# Reading a nanobody interface on a DivIVA domain protein

The target is a DivIVA domain-containing protein from Nocardia cyriacigeorgica, possibly just one domain of it. Its site combines a hydrophobic helical patch, acidic side chains and exposed loop backbone.

Target sequence: MLAPADVHRMRFTPAPLEQRGYHVEEVDAFLDLVAATLAHDGPGSLTVDDVRAVRFTVARLGVRGYQRDEVDAFLDLVVTALQQPVGLR

Starting nanobody: QVQLQESGGGLVQAGGSLKLSCTASGLTSKIRQMGWFRQIARKKREFVASIITSDGSTNYLDSVKGRFIISRDDAKNTLYLQMNSLKPEDTAVYYCAAALFTTSSFREVLFKYWGQGTQVTVSS

Modelled complex:
Amino acid sequence: MLAPADVHRMRFTPAPLEQRGYHVEEVDAFLDLVAATLAHDGPGSLTVDDVRAVRFTVARLGVRGYQRDEVDAFLDLVVTALQQPVGLR
Amino acid sequence: QVQLQESGGGLVQAGGSLKLSCTASGLTSKIRQMGWFRQIARKKREFVASIITSDGSTNYLDSVKGRFIISRDDAKNTLYLQMNSLKPEDTAVYYCAAALFTTSSFREVLFKYWGQGTQVTVSS
């Protein structure tokens, strides 16, 4: 079961500089919303559709980015967690 | 930290026009998407329009398409909403909002920074 602390402990692999990853600040900002959602279940929490609708900028050459496949895989885990009944989170 | 301040609200007759402004200050280079929301009395805030800072692409609430135009002046860090052919049902408090990532969901929770709101009243 994905918990708020798991989101804060997530460590994505930096993309090699010649491979452009997702902009780290954008991913980090969204992960804050993910963590808040997993900790609370109220109005203004993220939905599955919100997670599927987010888009991150691919960082330019020479700018640090997270490996995109790792971020995408983590978002799939978030979708799975949001689809579970509230009492099982 | 980003701060947003709206201006340009007021009273206008139906069929008239009004232009809202929103000035962003602080760490504005992190903003990826800006938008306008409105709150009609006793209702939840609803999305009105957005613009993506990197490519200028826009999205509009269906009921305002063709009447409202969102635009941005990068040099002034200012977001605009040109509102034409105003109707009494456009009466609301209009809020400027900013997000640190791009989204096609347009829900309030996805926008981290908000202005104080500016009242627009359209008389019949």

Numbering runs sequentially along each chain. All structures and outcomes here come from computation, not experiment.

The binder starts with R32, in CDR1, forming a salt bridge with target E26 and a hydrogen bond with target H23. Its other contacts come from CDR3, where all the changes fall. Each step is compared with the working design, the best so far.

## Step 1

Q: Binder S105 hydrogen-bonds to target D50, V109 rests on target G44, and L110 lies against D50. What does S105N/V109P/L110S do?

A: Predicted binding is improved, and this becomes the working design. N105 keeps the D50 bond and reaches target A53, P109 meets target S45, and S110 grazes target L33. Binder S104 gains a hydrogen bond to the A53 backbone, while R107 loses one to the S45 backbone. Polar residues may suit the surroundings of D50, but no single change can take the credit.

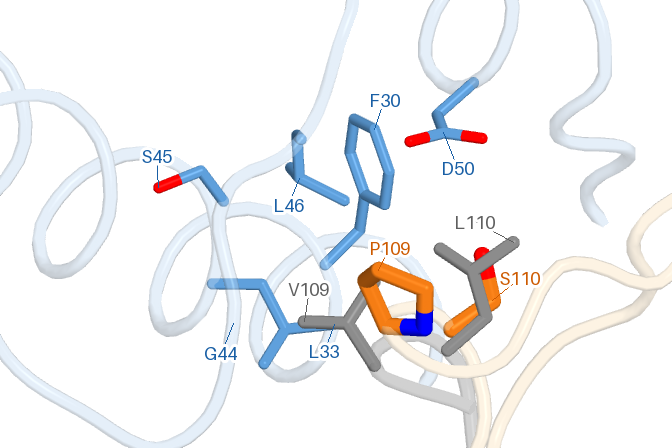
V109P/L110S near target L33, G44, S45 and D50, with old side chains gray, new ones orange and target residues blue. Only one of the repeated predictions is pictured each time, with dashes for its possible hydrogen bonds; the text follows the consensus of the predictions, so the two can differ.

## Step 2

Q: Binder L100 sits against target A29. How does L100E fare?

A: It ranks better and is carried forward. E100 still touches A29, so the contacts do not explain the gain. Perhaps the position is exposed enough to prefer a charged tip.

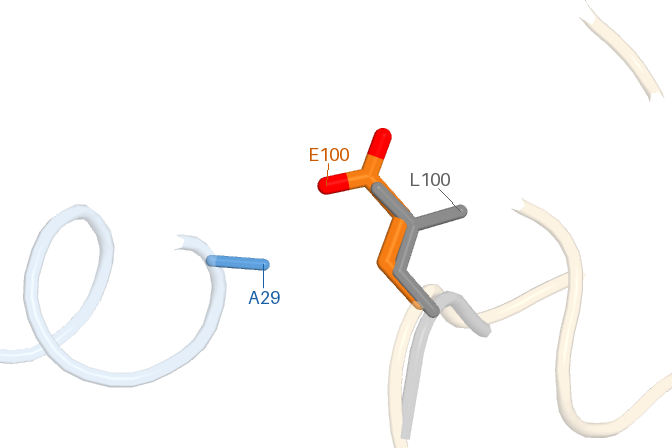
L100E beside target A29.

## Step 3

Q: Binder T102 pairs backbones with target R55, S104 hydrogen-bonds to target A53, and P109 skims the target's G44–L46 loop. What follows from T102L/S104W/P109K?

A: The design ranks far worse and cannot be placed reliably on the target. Larger side chains may disrupt the backbone pairing, though the changes cannot be separated.

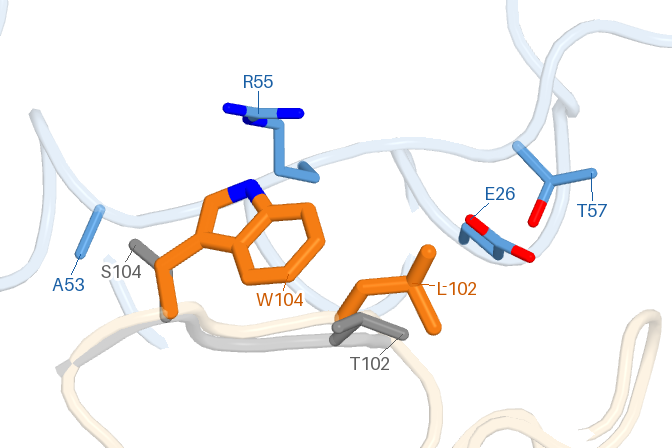
T102L/S104W with target A53 and R55.

## Step 4

Q: Binder T103 only brushes target A53. Does T103A matter?

A: It brings a large predicted loss, and the pose becomes uncertain. So light a contact cannot explain that; threonine may instead shape the loop between its backbone-paired neighbors.

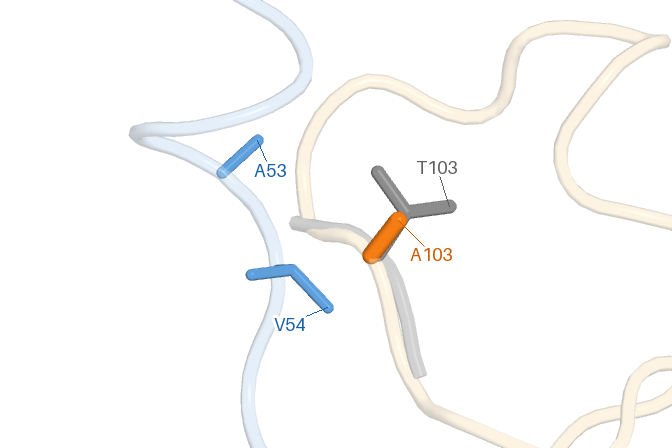
T103A near target A53 and V54.

## Step 5

Q: Binder E100 touches target A29, N105 bonds to target D50, and P109 lies lightly by target S45. What about E100M/N105K/P109Y?

A: Predicted binding is sharply reduced, with no dependable pose. Lysine might seem a natural partner for D50, but this combination may crowd the site or loosen the loop.

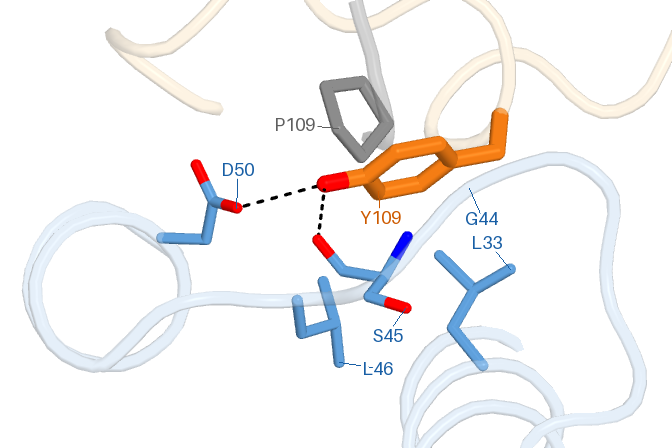
P109Y near target G44, S45, L46 and D50.

## Step 6

Q: Binder S104 hydrogen-bonds to the target's A53 backbone through both its backbone and its side chain. How does S104H compare?

A: It ranks lower. Histidine keeps the backbone pairing and leans on target R55, but the side-chain bond disappears. A small hydroxyl probably fits better here.

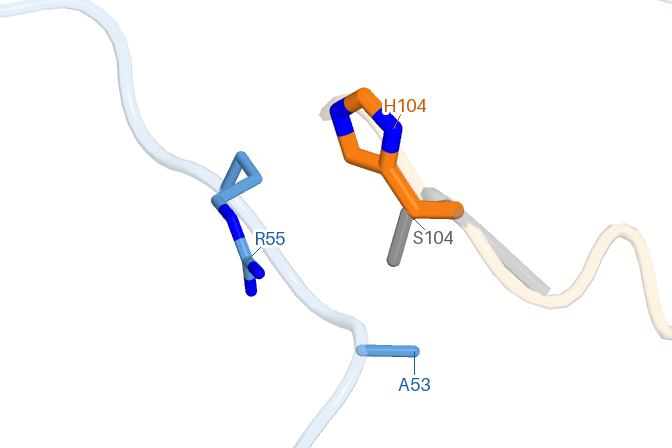
S104H with target A53 and R55.

## Step 7

Q: Binder F101 nestles among target A29, F30, L33, V54 and F56, S104 bonds to target A53, and R107 forms a salt bridge with target D50. What does F101H/S104R/R107L do?

A: It is predicted to be very harmful, and no trustworthy pose emerges. A more polar ring in the hydrophobic patch, a lost hydroxyl and a lost charge could each contribute.

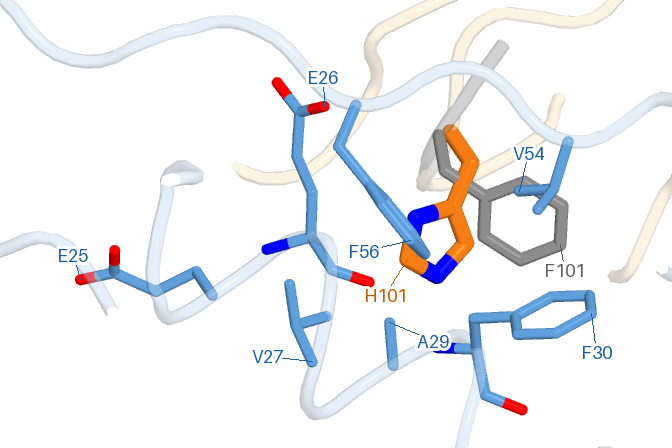
F101H overlaid on the working design's pose, among target A29, F30, V54 and F56.

## Step 8

Q: Binder T103 makes glancing contact with target A53. What happens with T103V?

A: Predicted binding is reduced, though less than with alanine. Valine grazes target A53 and V54. It shares threonine's branched shape but lacks the hydroxyl, suggesting that both features count.

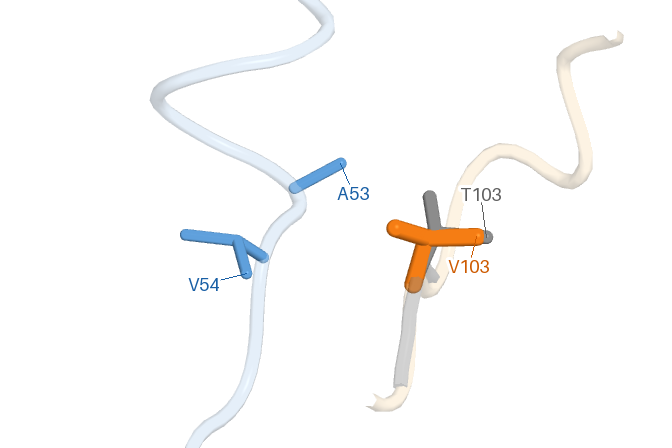
T103V beside target A53 and V54.

## Step 9

Q: Binder T102 lies against target R55 and pairs with its backbone. How does T102D rank?

A: Far worse. Aspartate keeps the same contacts, so they do not explain the result, and no salt bridge to R55 appears. Threonine's branching may favor the extended backbone that this pairing needs.

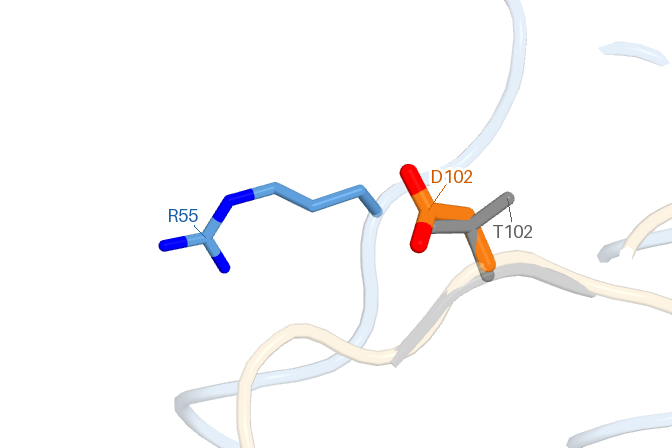
T102D beside target R55.

## Step 10

Q: Binder N105 hydrogen-bonds to target D50 and touches target A53. What comes of N105L?

A: A large predicted loss. Leucine rests against target D49 and A53 but cannot hydrogen-bond to D50. A greasy side chain is probably a poor neighbor for these acids.

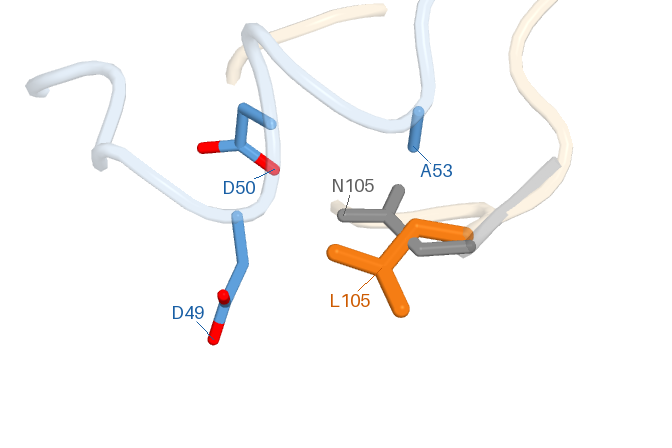
N105L with target D49, D50 and A53.

## Step 11

Q: Binder S110 just reaches target L33. What is the effect of S110N?

A: Predicted binding is essentially unchanged, and the working design keeps serine. N110 touches and hydrogen-bonds to target D50, while binder S104 loses its side-chain bond to target A53 and N105 loses contact with A53. These effects may cancel.

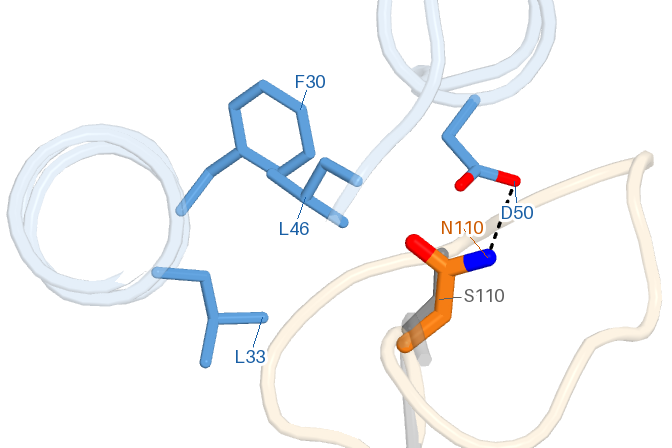
S110N near target L33, L46 and D50.

## Step 12

Q: Binder S104 offers both backbone and hydroxyl to target A53. What does S104G do?

A: The design ranks worse. Backbone pairing survives, but the hydroxyl's bond is gone. Since larger and smaller replacements both lose ground, that bond seems a likelier factor than size alone.

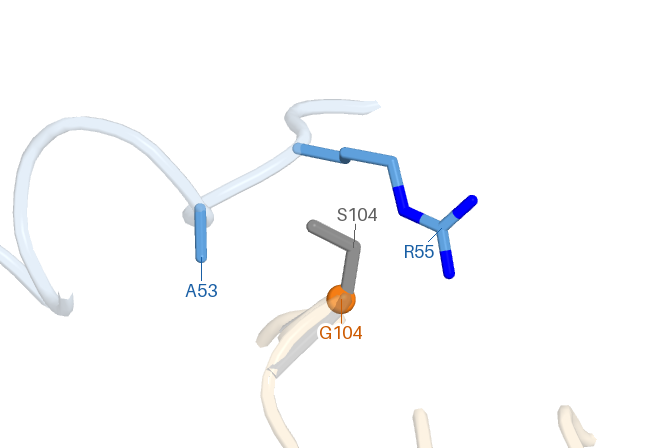
S104G with target A53 and R55.

## Step 13

Q: Binder E100 meets target A29, while P109 and S110 make only faint contacts around target L33. How does E100F/P109L/S110F fare?

A: It ranks much lower, with its placement unresolved. The added hydrophobic bulk may not fit, although no one change can be blamed.

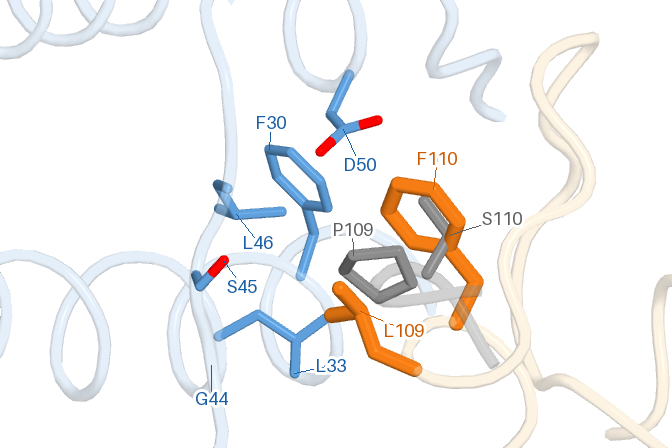
P109L/S110F near target F30, L33, L46 and D50.

## Step 14

Q: Binder R107 lies against target D50 in a salt bridge. What happens with R107K?

A: The change is predicted to be harmful. Lysine keeps the charge but hardly reaches D50, and the bridge is lost. Arginine's longer reach and broad, hydrogen-bonding tip probably matter.

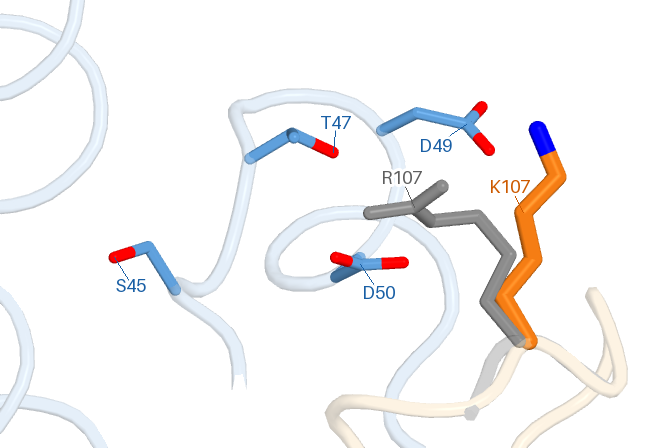
R107K near target T47, D49 and D50.

## Step 15

Q: Binder E108 has no lasting contact with the target. What does E108P do?

A: It gives a predicted gain and joins the working design. Proline makes no lasting contact either, so the effect is presumably indirect. It may stiffen CDR3 or remove a negative charge facing an acidic target. In this design, binder S104 also hydrogen-bonds to target R55, N105 to the target's D49 backbone, and R107 to target T47.

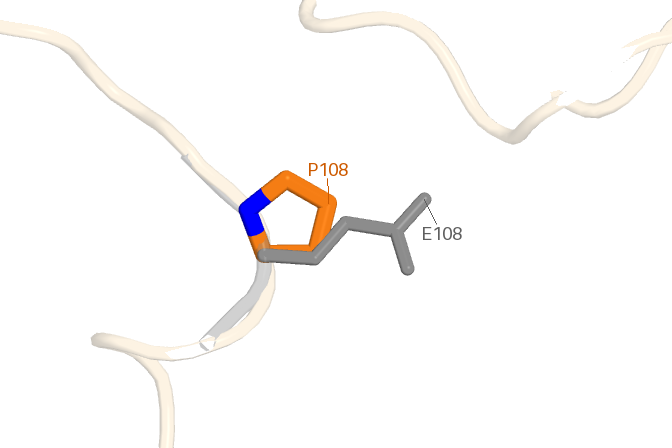
E108P, with no target residue close enough to draw.

## Step 16

Q: Binder S104 bonds to target A53 and R55, R107 to target T47 and D50, and P109 rests on target G44 and S45. What follows from S104I/R107Y/P109N?

A: Predicted binding is greatly reduced. I104 keeps its backbone pairing, Y107 touches D50, and N109 bonds to the S45 backbone. However, the salt bridge and the side-chain bonds from positions 104 and 107 vanish, which may together explain the drop.

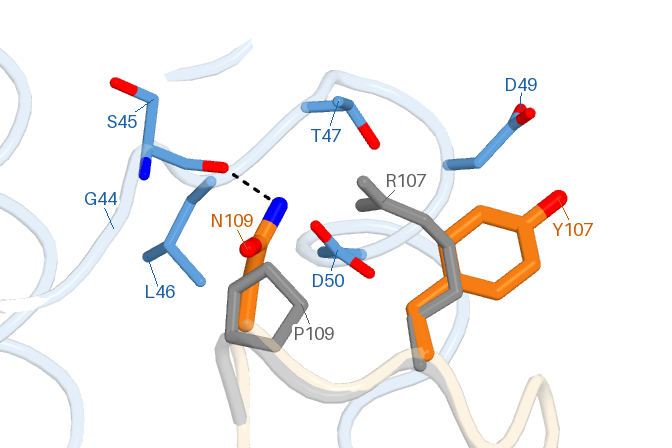
R107Y/P109N with target G44, S45, T47 and D50.

## Step 17

Q: Binder S110 lightly touches target L33, L46 and D50. How does S110P compare?

A: It ranks far lower. Proline sits closer against L46 and D50, and binder N105 now touches target D49 but loses its bond to that residue's backbone. Binder S104 also loses its side-chain bonds. Proline here may distort the loop.

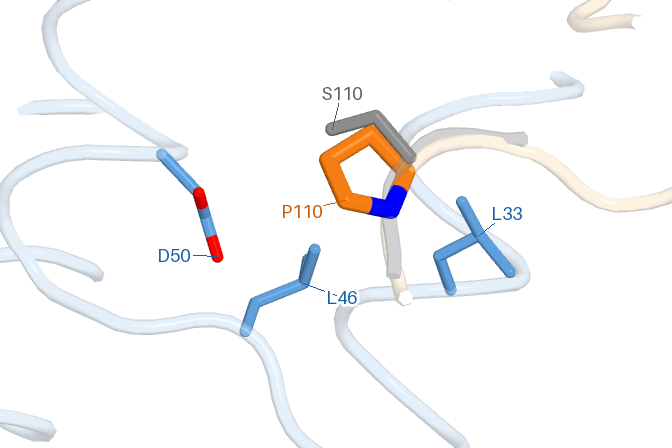
S110P with target L33, L46 and D50.

## Step 18

Q: Binder K112 holds no stable contact with the target. What about K112A?

A: It brings a predicted loss. Alanine has no stable contact either, so the contacts offer no explanation. Lysine may support the loop or attract the acidic target from a distance.

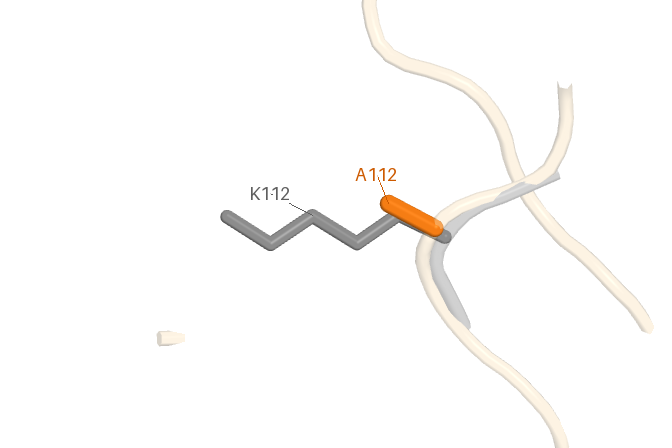
K112A, with no target residue within drawing range.

## Step 19

Q: Binder T103 sits at the fringe of target A53. What does T103N do?

A: The design ranks much worse, and its pose is in doubt. Polarity alone seems insufficient. Alanine and asparagine both lack threonine's branch next to the backbone, and both fare worse than valine, which has it.

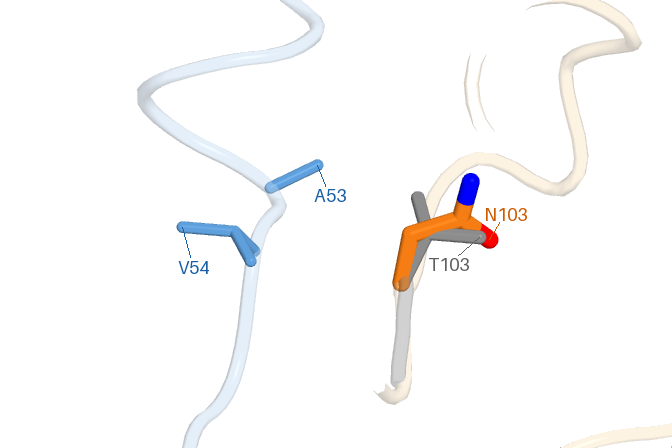
T103N near target A53 and V54.

## What this target wants

The best design comes from step 15 and carries L100E/S105N/E108P/V109P/L110S. It ranks far above the start, with moderate confidence in its predicted interface.

Final nanobody: QVQLQESGGGLVQAGGSLKLSCTASGLTSKIRQMGWFRQIARKKREFVASIITSDGSTNYLDSVKGRFIISRDDAKNTLYLQMNSLKPEDTAVYYCAAAEFTTSNFRPPSFKYWGQGTQVTVSS

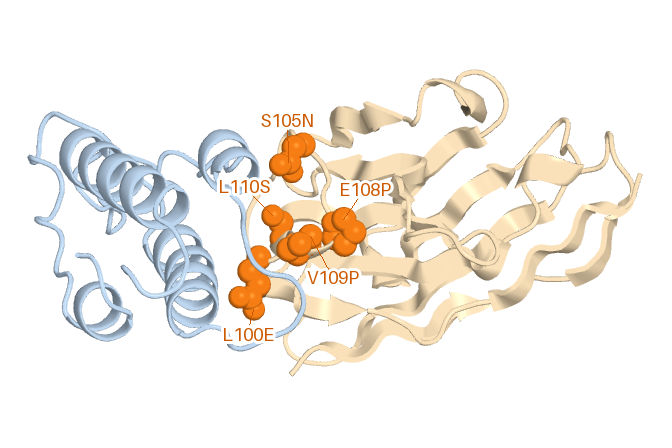
The final complex, target pale blue and binder pale orange, with side chains that differ from the start as orange spheres.

The modelled interface centers on binder F101 in the target's hydrophobic patch, with binder R32 engaging target H23 and E26, though neither residue was changed alone. The predictions favor T102 and S104 for pairing with the target's A53–R55 backbone, and T103 between them. Around target D50, they favor a hydrogen-bonding N105, arginine at 107, and serine or asparagine at 110. They also favor binder E100, P108 and K112, with P109 retained as part of a combined gain.

The predictions argue against replacing the binder's threonines at 102 and 103, removing the hydroxyl at 104, or placing leucine at 105, lysine at 107 or proline at 110. Combinations that add bulk along CDR3 also rank poorly, and a residue that scarcely touches the target is not necessarily free to change.